# A nanobody interface with a DUF5678 protein

The target is a DUF5678 domain-containing protein from Microvirga.

Target sequence: MDVSLTSHPVYRAYVIDPNGGILIAHALICQSDDEAISKAKEYATGNAVELWDRGRKIAFIPLGGAPCVIF

Starting nanobody, numbered sequentially along the chain: QVQLVESGGGVVQPGRSLRLSCAASGFTGFILYSGWYRQAPGKQRELVASIRAIYGKINYADSVKGRFTISRDNSKNTMYLQMNSLKPEDTAVYYCAKLVMSDYETSTRYWGQGTQVTVSS

In silico complex, binder last:
């Protein structure tokens, strides 16, 4: 199936510096927001994580907490 | 070859202004985040100001809000830090940094060599 005619997500997990910066970013190869959230939680081990699909903020994942999905 | 070169540092009196520049070259990935950091003697390096690629969101450290302004000129691949109302507490080596998605899994952070800013009477 050629998906070139449809927009597809570009998921990225941003590991957040306590001072408000971005420490590191990970590209996530995912088929859905739910899958992306599950994978992004794996990076919230020492810092909070912001999850994005291009310019769409999907979720904020606090350290040790449940993801906060953003509509 | 990736390079970040800071310039514009110097010795100034309190209350004066300086404008730092960070010229970037050799970047082939997507730049997610660009920022200015500083490190004073005996202290940890701290974020001063940053700008994200997405929506151009700008963040400032509380200690510089209202005094410092980050900006960029994409046509020159140059980022700036306008530093007004300088205080002795602003004395530090200032570094620019860029976070780049240079592979398909994890970002890489690049640093400049730094430029000294000294604020004293």
């Amino acid at each position: 199936m050629d998906v070139s005619l449809t927009s597809h997500p570009v998921y990225r997990a941003y590991v957040i510096d306590p001072n408000g910066g971005i420490l590191i970013a990970h590209a996530l190869i995912c088929q859905s927001d739910d899958e992306a959230i599950s994978k992004a939680k794996e990076y919230a081990t020492g810092n909070a994580v912001e999850l994005w699909d291009r310019g769409r903020k999907i979720a904020f994942i606090p350290l040790g907490g449940a993801p906060c999905v953003i509509f | 070859q990736v390079q970040l070169v800071e310039s514009g540092g110097g010795v100034v009196q309190p209350g004066r202004s300086l404008r730092l520049s960070c010229a970037a070259s050799g970047f082939t990935g997507f730049i997610l985040y660009s920022g200015w950091y500083r490190q004073a003697p005996g202290k940890q390096r701290e974020l001063v100001a940053s700008i994200r690629a997405i929506y151009g969101k700008i963040n400032y450290a509380d200690s510089v809000k209202g005094r410092f302004t980050i900006s960029r000129d994409n046509s020159k691949n140059t980022m700036y830090l306008q530093m007004n109302s300088l205080k002795p507490e602003d004395t530090a080596v200032y570094y620019c940094a860029k976070l780049v998605m240079s592979d398909y899994e994890t970002s890489t952070r690049y640093w400049g060599q730094g430029t000294q800013v000294t604020v004293s009477s």

All structures and binding effects here are predictions from modelled interfaces, not measurements.

## The CDR3 backbone and neighbouring loops

Round 1 combines Thr106His and Ser107Phe, and this form is predicted to perform far worse than the starting design. Originally, Thr106 rests on target Ile24 and hydrogen-bonds to His26, while Ser107 pairs backbone to backbone with target Ala25. The variant has no reliable pose. Two rings may crowd this close approach, though their effects cannot be separated.

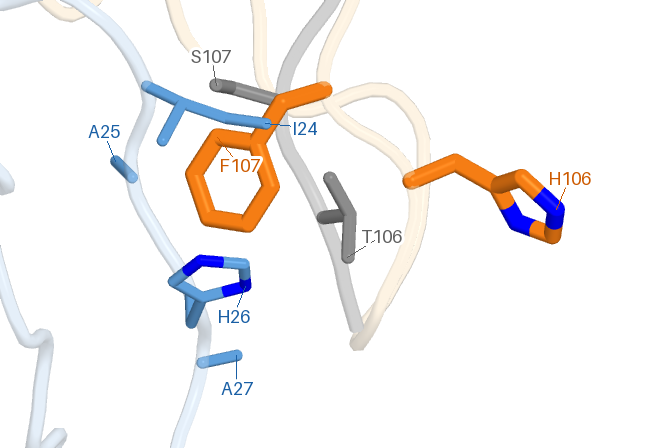
Thr106His and Ser107Phe overlaid on the earlier pose beside target Ile24 to Ala27, with old side chains gray, new ones orange and target residues blue. Throughout, dashed lines are the polar contacts of just the one model drawn; a bond that most other predictions lack is treated as absent in the text.

Round 2 tries Leu32Gln, which the model suggests hinders recognition. Leu32 lies against target Arg12, whereas the variant cannot be placed with confidence. Leucine may suit the hydrocarbon stem of arginine better than a polar amide does.

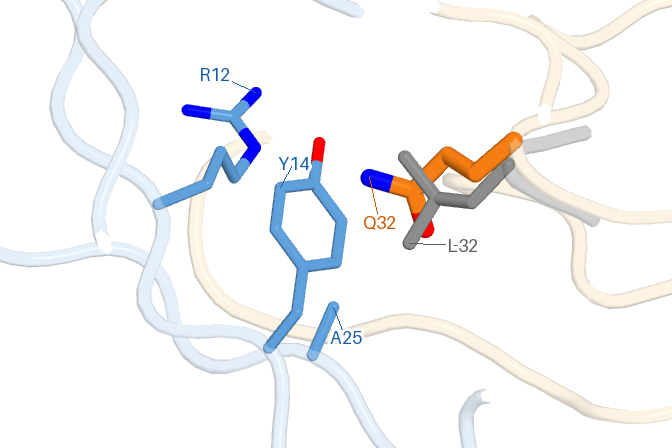
Leu32Gln with target Arg12, Tyr14 and Ala25.

After Tyr33Val and Ser107Thr in round 3, a large loss of affinity is expected. No dependable pose emerges. Valine may fall short of target Gly21 and Ile22, which Tyr33 covers, or threonine's extra methyl may disturb the pairing with target Ala25.

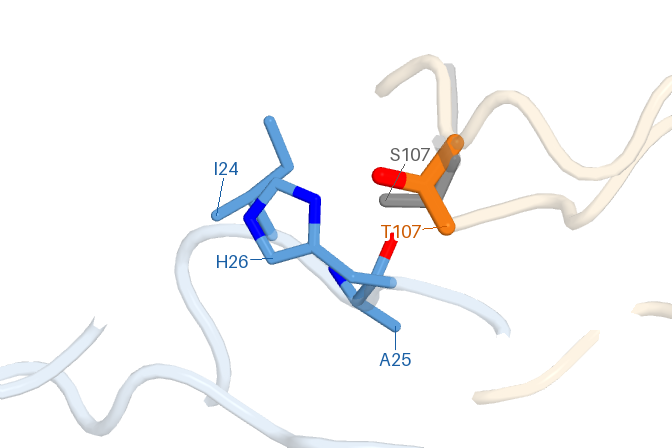
Ser107Thr overlaid on the earlier pose beside target Ile24, Ala25 and His26.

Round 4 pairs Tyr55Asn with Ser107Trp, and predicted performance is far worse. Tyr55 ordinarily contacts target Trp52 and Gly55, hydrogen-bonding to the latter's backbone. The new pose is uncertain, so either removing that ring or forcing an indole beside target Ala25 could be responsible.

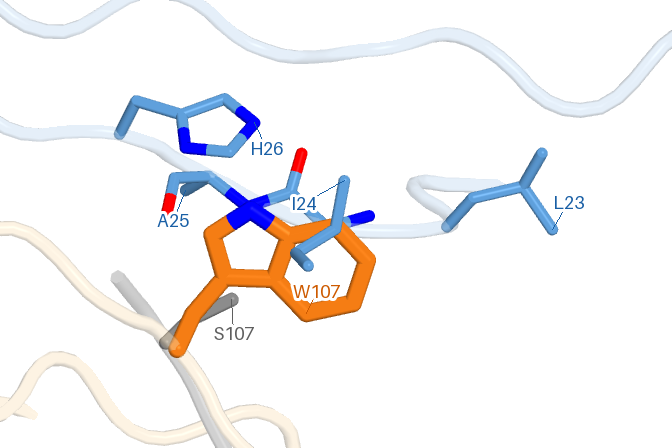
Ser107Trp overlaid on the earlier pose beside target Leu23 to His26.

Round 5 makes Tyr33Lys alone, which the model suggests severely hinders recognition. The complex has no clear arrangement, but a flexible, charged side chain is plausibly a poor cover for target Gly21 and the nonpolar Ile22.

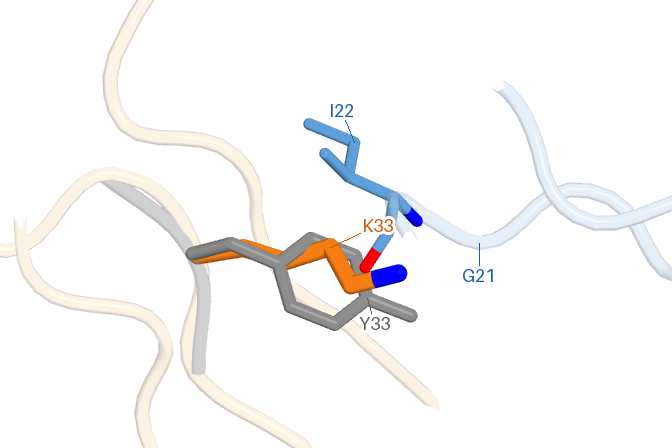
Tyr33Lys overlaid on the earlier pose beside target Gly21 and Ile22.

## The target backbone at Ile22 and Leu23

After Arg109Phe in round 6, expected affinity drops sharply. Arg109 hydrogen-bonds to the backbone of target Ile22 and Leu23. A phenyl ring cannot supply those bonds, which may explain why no convincing pose appears.

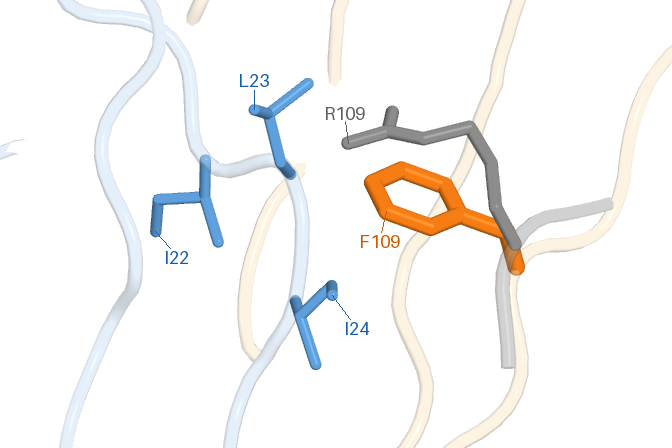
Arg109Phe with target Ile22, Leu23 and Ile24.

In round 7, the Arg109Met form is predicted to perform far worse than the starting design. Its placement is again uncertain. Methionine is long and flexible but has no side-chain donors, suggesting that arginine's polar tip is what matters.

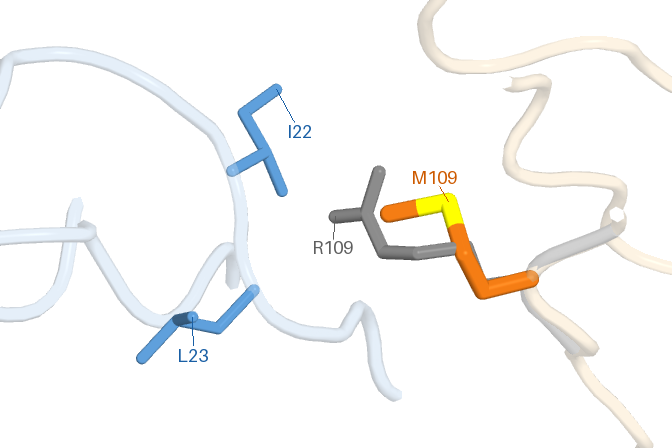
Arg109Met overlaid on the earlier pose beside target Ile22 and Leu23.

Round 8 joins Thr106Ile to Arg109Phe, and modelled recognition suffers greatly. Both the hydroxyl facing target His26 and the arginine are gone, and no pose is trustworthy. Since Arg109Phe is damaging alone, this says little about position 106. The starting design remains the current lead.

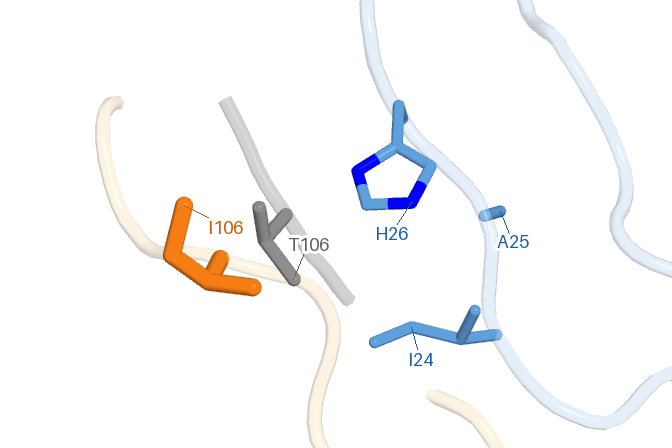
Thr106Ile overlaid on the earlier pose beside target Ile24, Ala25 and His26.

## CDR1 and CDR2 across the target's strands

After Tyr55Val in round 9, the binder shows a predicted gain in affinity and becomes the current lead. Valine still contacts target Trp52 and Gly55 but gives up the hydrogen bond, so the large ring appears unnecessary. Binder Ile54 shifts from target Tyr14 and Trp52 to target Arg54, binder Tyr104 meets target Ile29, and binder Phe30 leaves target Arg12. These exchanges do not clearly explain the gain.

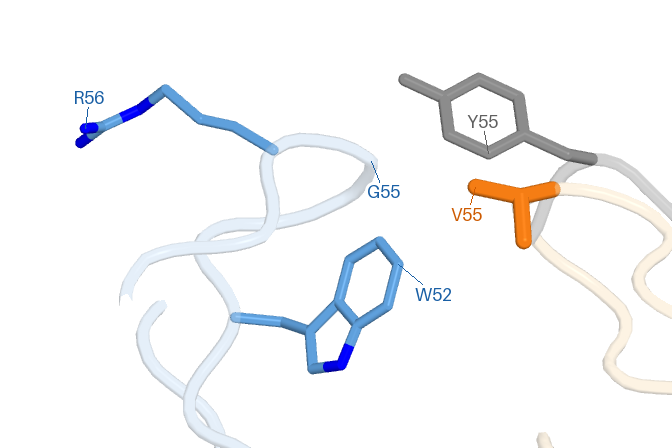
Tyr55Val with target Trp52, Gly55 and Arg56.

Round 10 introduces Tyr33Gln and Tyr104Phe, a form predicted to outperform the current lead, and both replacements are kept. Gln33 stays against target Ile22 and adds a hydrogen bond to its backbone. Phe104 only grazes target Ala27, where tyrosine had met Ile29, and binder framework residue Leu47 gains a backbone hydrogen bond to target Asn19. A neutral amide may suit position 33 in a way that lysine and valine do not, although this round cannot assign the credit.

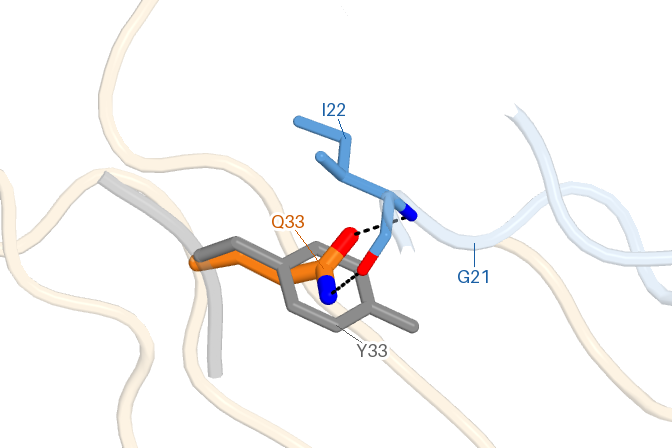
Tyr33Gln with target Gly21 and Ile22.

Round 11 brings Phe30Glu and Val55Asp, which the model suggests enhance recognition, and both pass into the current lead. Phe30, by now back against target Arg12, gives way to a glutamate that forms a salt bridge with it. Asp55 scarcely reaches target Trp52, but binder Ile54 returns there from target Arg54. Binder Arg52 gains a hydrogen bond to the backbone of target Gly20, and binder Asn59 meets target Asn19 as the Leu47 bond disappears. Charge pairing, a resettled CDR2 or both could account for the improvement.

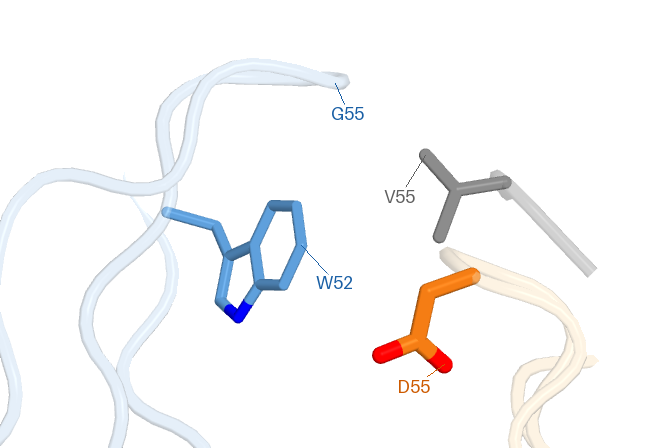
Val55Asp with target Trp52 and Gly55.

After Arg52Tyr in round 12, affinity is expected to fall below that of the current lead. Tyrosine lies against target Tyr14, Ile22, Glu50 and Trp52, but the salt bridge to Glu50 becomes a hydrogen bond and the bond to target Gly20 vanishes. Binder Asn59 also leaves target Asn19. Broader packing apparently does not repay the lost polar interactions.

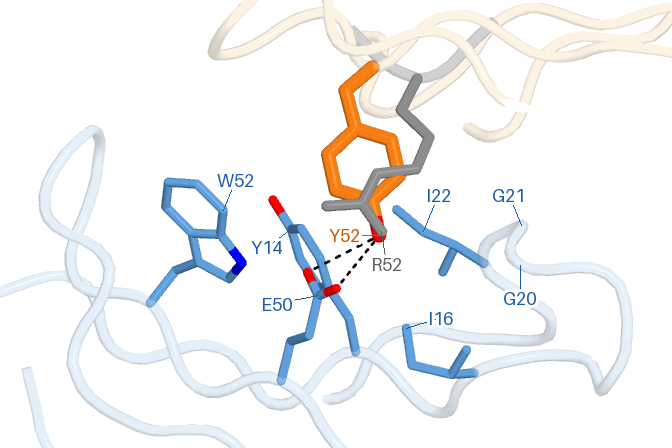
Arg52Tyr with target residues including Tyr14, Gly20, Ile22, Glu50 and Trp52.

In round 13, the Asp55Ile form is predicted to perform worse than the current lead. Isoleucine settles onto target Trp52, but binder Ile54 loses its place there, and binder Arg52 and Asn59 lose contacts with target Gly20 and Asn19, respectively. A larger nonpolar residue at 55 may gain its own contact at its neighbours' expense.

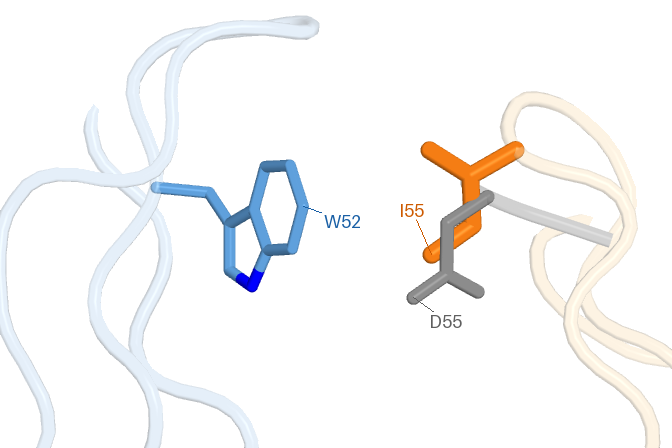
Asp55Ile with target Trp52.

## CDR3 along the Leu23 to Ala27 strand

Round 14 tests Met101Ile, which the model suggests leaves recognition about the same, so methionine stays. Both side chains contact target Arg12 and Ala25, and binder Thr106 adds a contact with target His26. The site seems to accept either nonpolar shape.

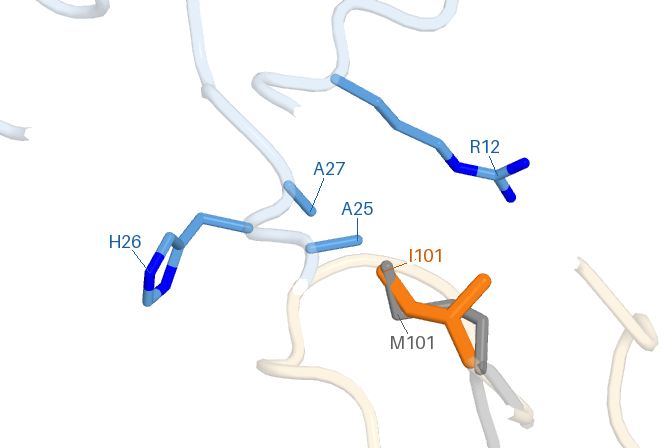
Met101Ile with target Arg12, Ala25, His26 and Ala27.

After Leu99Tyr and Ser107Asn in round 15, a loss of affinity is expected. Tyr99 keeps leucine's contact with target Ile22, adds Ile24 and hydrogen-bonds to the Ala25 backbone. Asn107 also bonds to that backbone, but two main-chain pairings disappear: binder 107 with target Ala25, and binder Glu105 with target Ala27. The larger side chains may lift CDR3 off the strand.

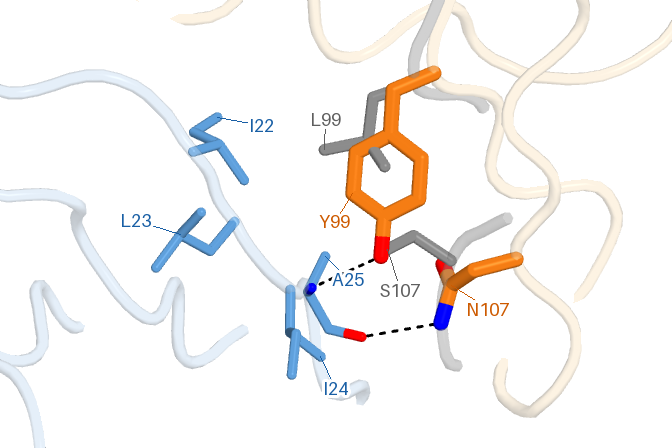
Leu99Tyr and Ser107Asn with target Ile22 to Ala25.

Round 16 combines Phe104Tyr and Glu105Arg, a form predicted to perform on a par with the current lead, and neither is kept. Phe104 rests on target Ile29 in the lead, whereas Tyr104 merely brushes target Ala27. Arg105 retains the main-chain bond to Ala27, which probably explains why reversing the side chain's charge is tolerated.

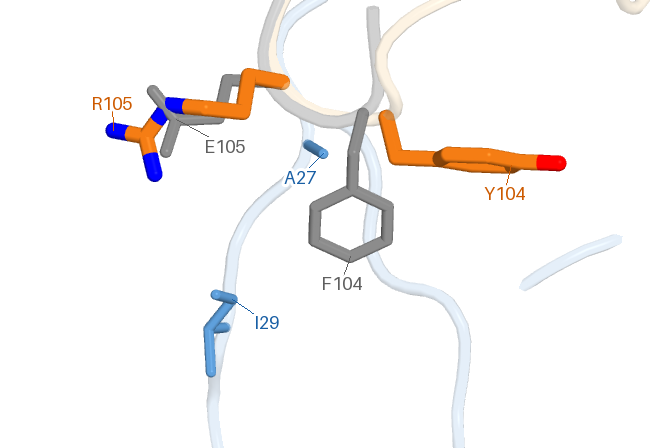
Phe104Tyr and Glu105Arg with target Ala27 and Ile29.

Round 17 introduces Glu30Trp and Leu99Trp, which the model suggests greatly hinder recognition. Trp30 touches target Arg12 without a salt bridge, and Trp99 contacts target Leu23 instead of Ile22. Binder Glu105 loses its bond to target Ala27, and binder Thr106 leaves target Ile24. Lost charge pairing and a crowded CDR3 may both contribute.

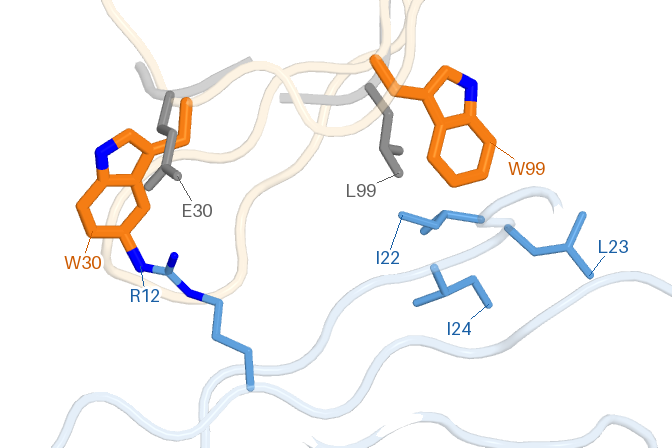
Glu30Trp and Leu99Trp with target Arg12, Ile22, Leu23 and Ile24.

After Leu99Trp and Arg109Leu in round 18, computed affinity falls far below that of the current lead. Trp99 again meets target Leu23, while Leu109 makes no lasting contact in place of arginine's hydrogen bonds. Binder Met101, Thr106 and Ser107 also lose packing along target Ile24 and Ala25. Given the earlier results at 109, tryptophan need not be the main cause.

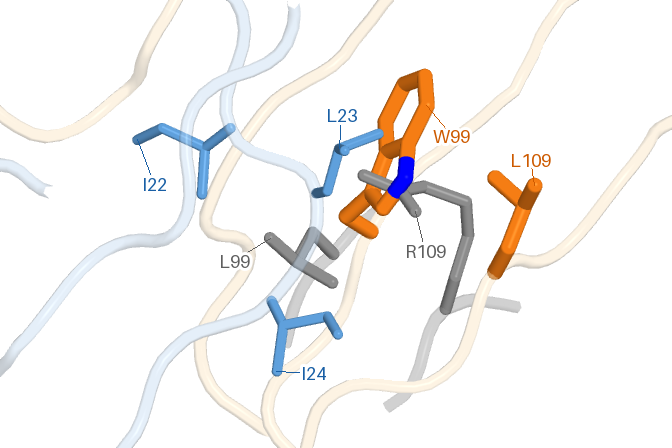
Leu99Trp and Arg109Leu with target Ile22, Leu23 and Ile24.

## CDR2 beside target Glu50

Round 19 pairs Arg52Asn with Lys57Arg, and predicted performance is level with the current lead, which is retained. Asn52 only skims target Ile22, giving up the bonds to target Gly20 and Glu50. Binder position 57, previously just brushing Gly20, now supplies the Glu50 salt bridge, though near the like charge of the target's own Lys57. One arginine appears to compensate for the other.

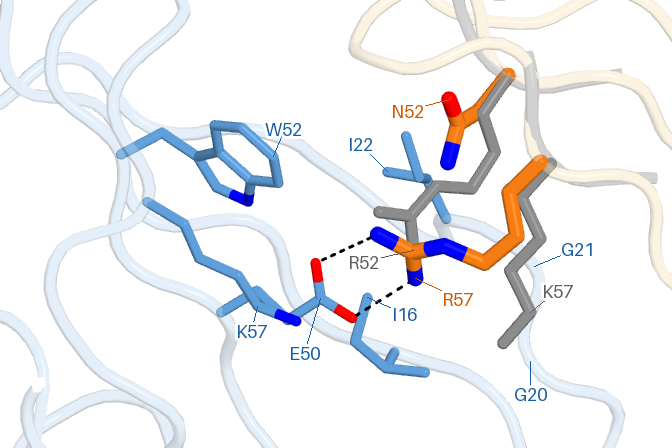
Binder Arg52Asn and Lys57Arg with target residues including Gly20, Ile22, Glu50 and Lys57.

## The whole interface

The best design is that of round 11, predicted to bind far better than the start. It carries Phe30Glu, Tyr33Gln, Tyr55Asp and Tyr104Phe.

Final sequence: QVQLVESGGGVVQPGRSLRLSCAASGFTGEILQSGWYRQAPGKQRELVASIRAIDGKINYADSVKGRFTISRDNSKNTMYLQMNSLKPEDTAVYYCAKLVMSDFETSTRYWGQGTQVTVSS

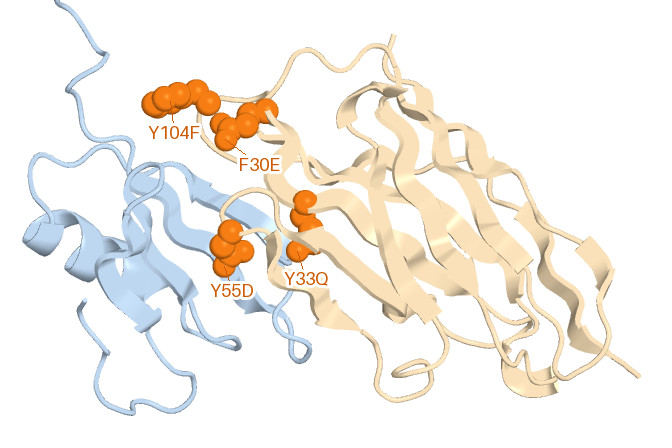
The final complex, with the target pale blue, the binder pale orange and side chains that differ from the start as orange spheres.

The predictions favor a CDR3 lying close along the target strand, with binder positions 105 and 107 paired to the backbone of target Ala27 and Ala25, and Arg109 bonding to that of Ile22 and Leu23. Nonpolar replacements at 109 are best avoided. Small Ser107 and moderately sized Leu99 and Thr106 are the safer choices, although each is only ever changed alongside another residue. Positions 101, 104 and 105 appear more forgiving.

In CDR1, the favored set is Glu30 and nonpolar Leu32 for target Arg12, with neutral Gln33, rather than lysine, at target Ile22. In CDR2, it is an arginine within reach of target Glu50, Ile54 against target Trp52, and small, polar Asp55. Extra packing is disfavored where it costs a salt bridge or a backbone hydrogen bond.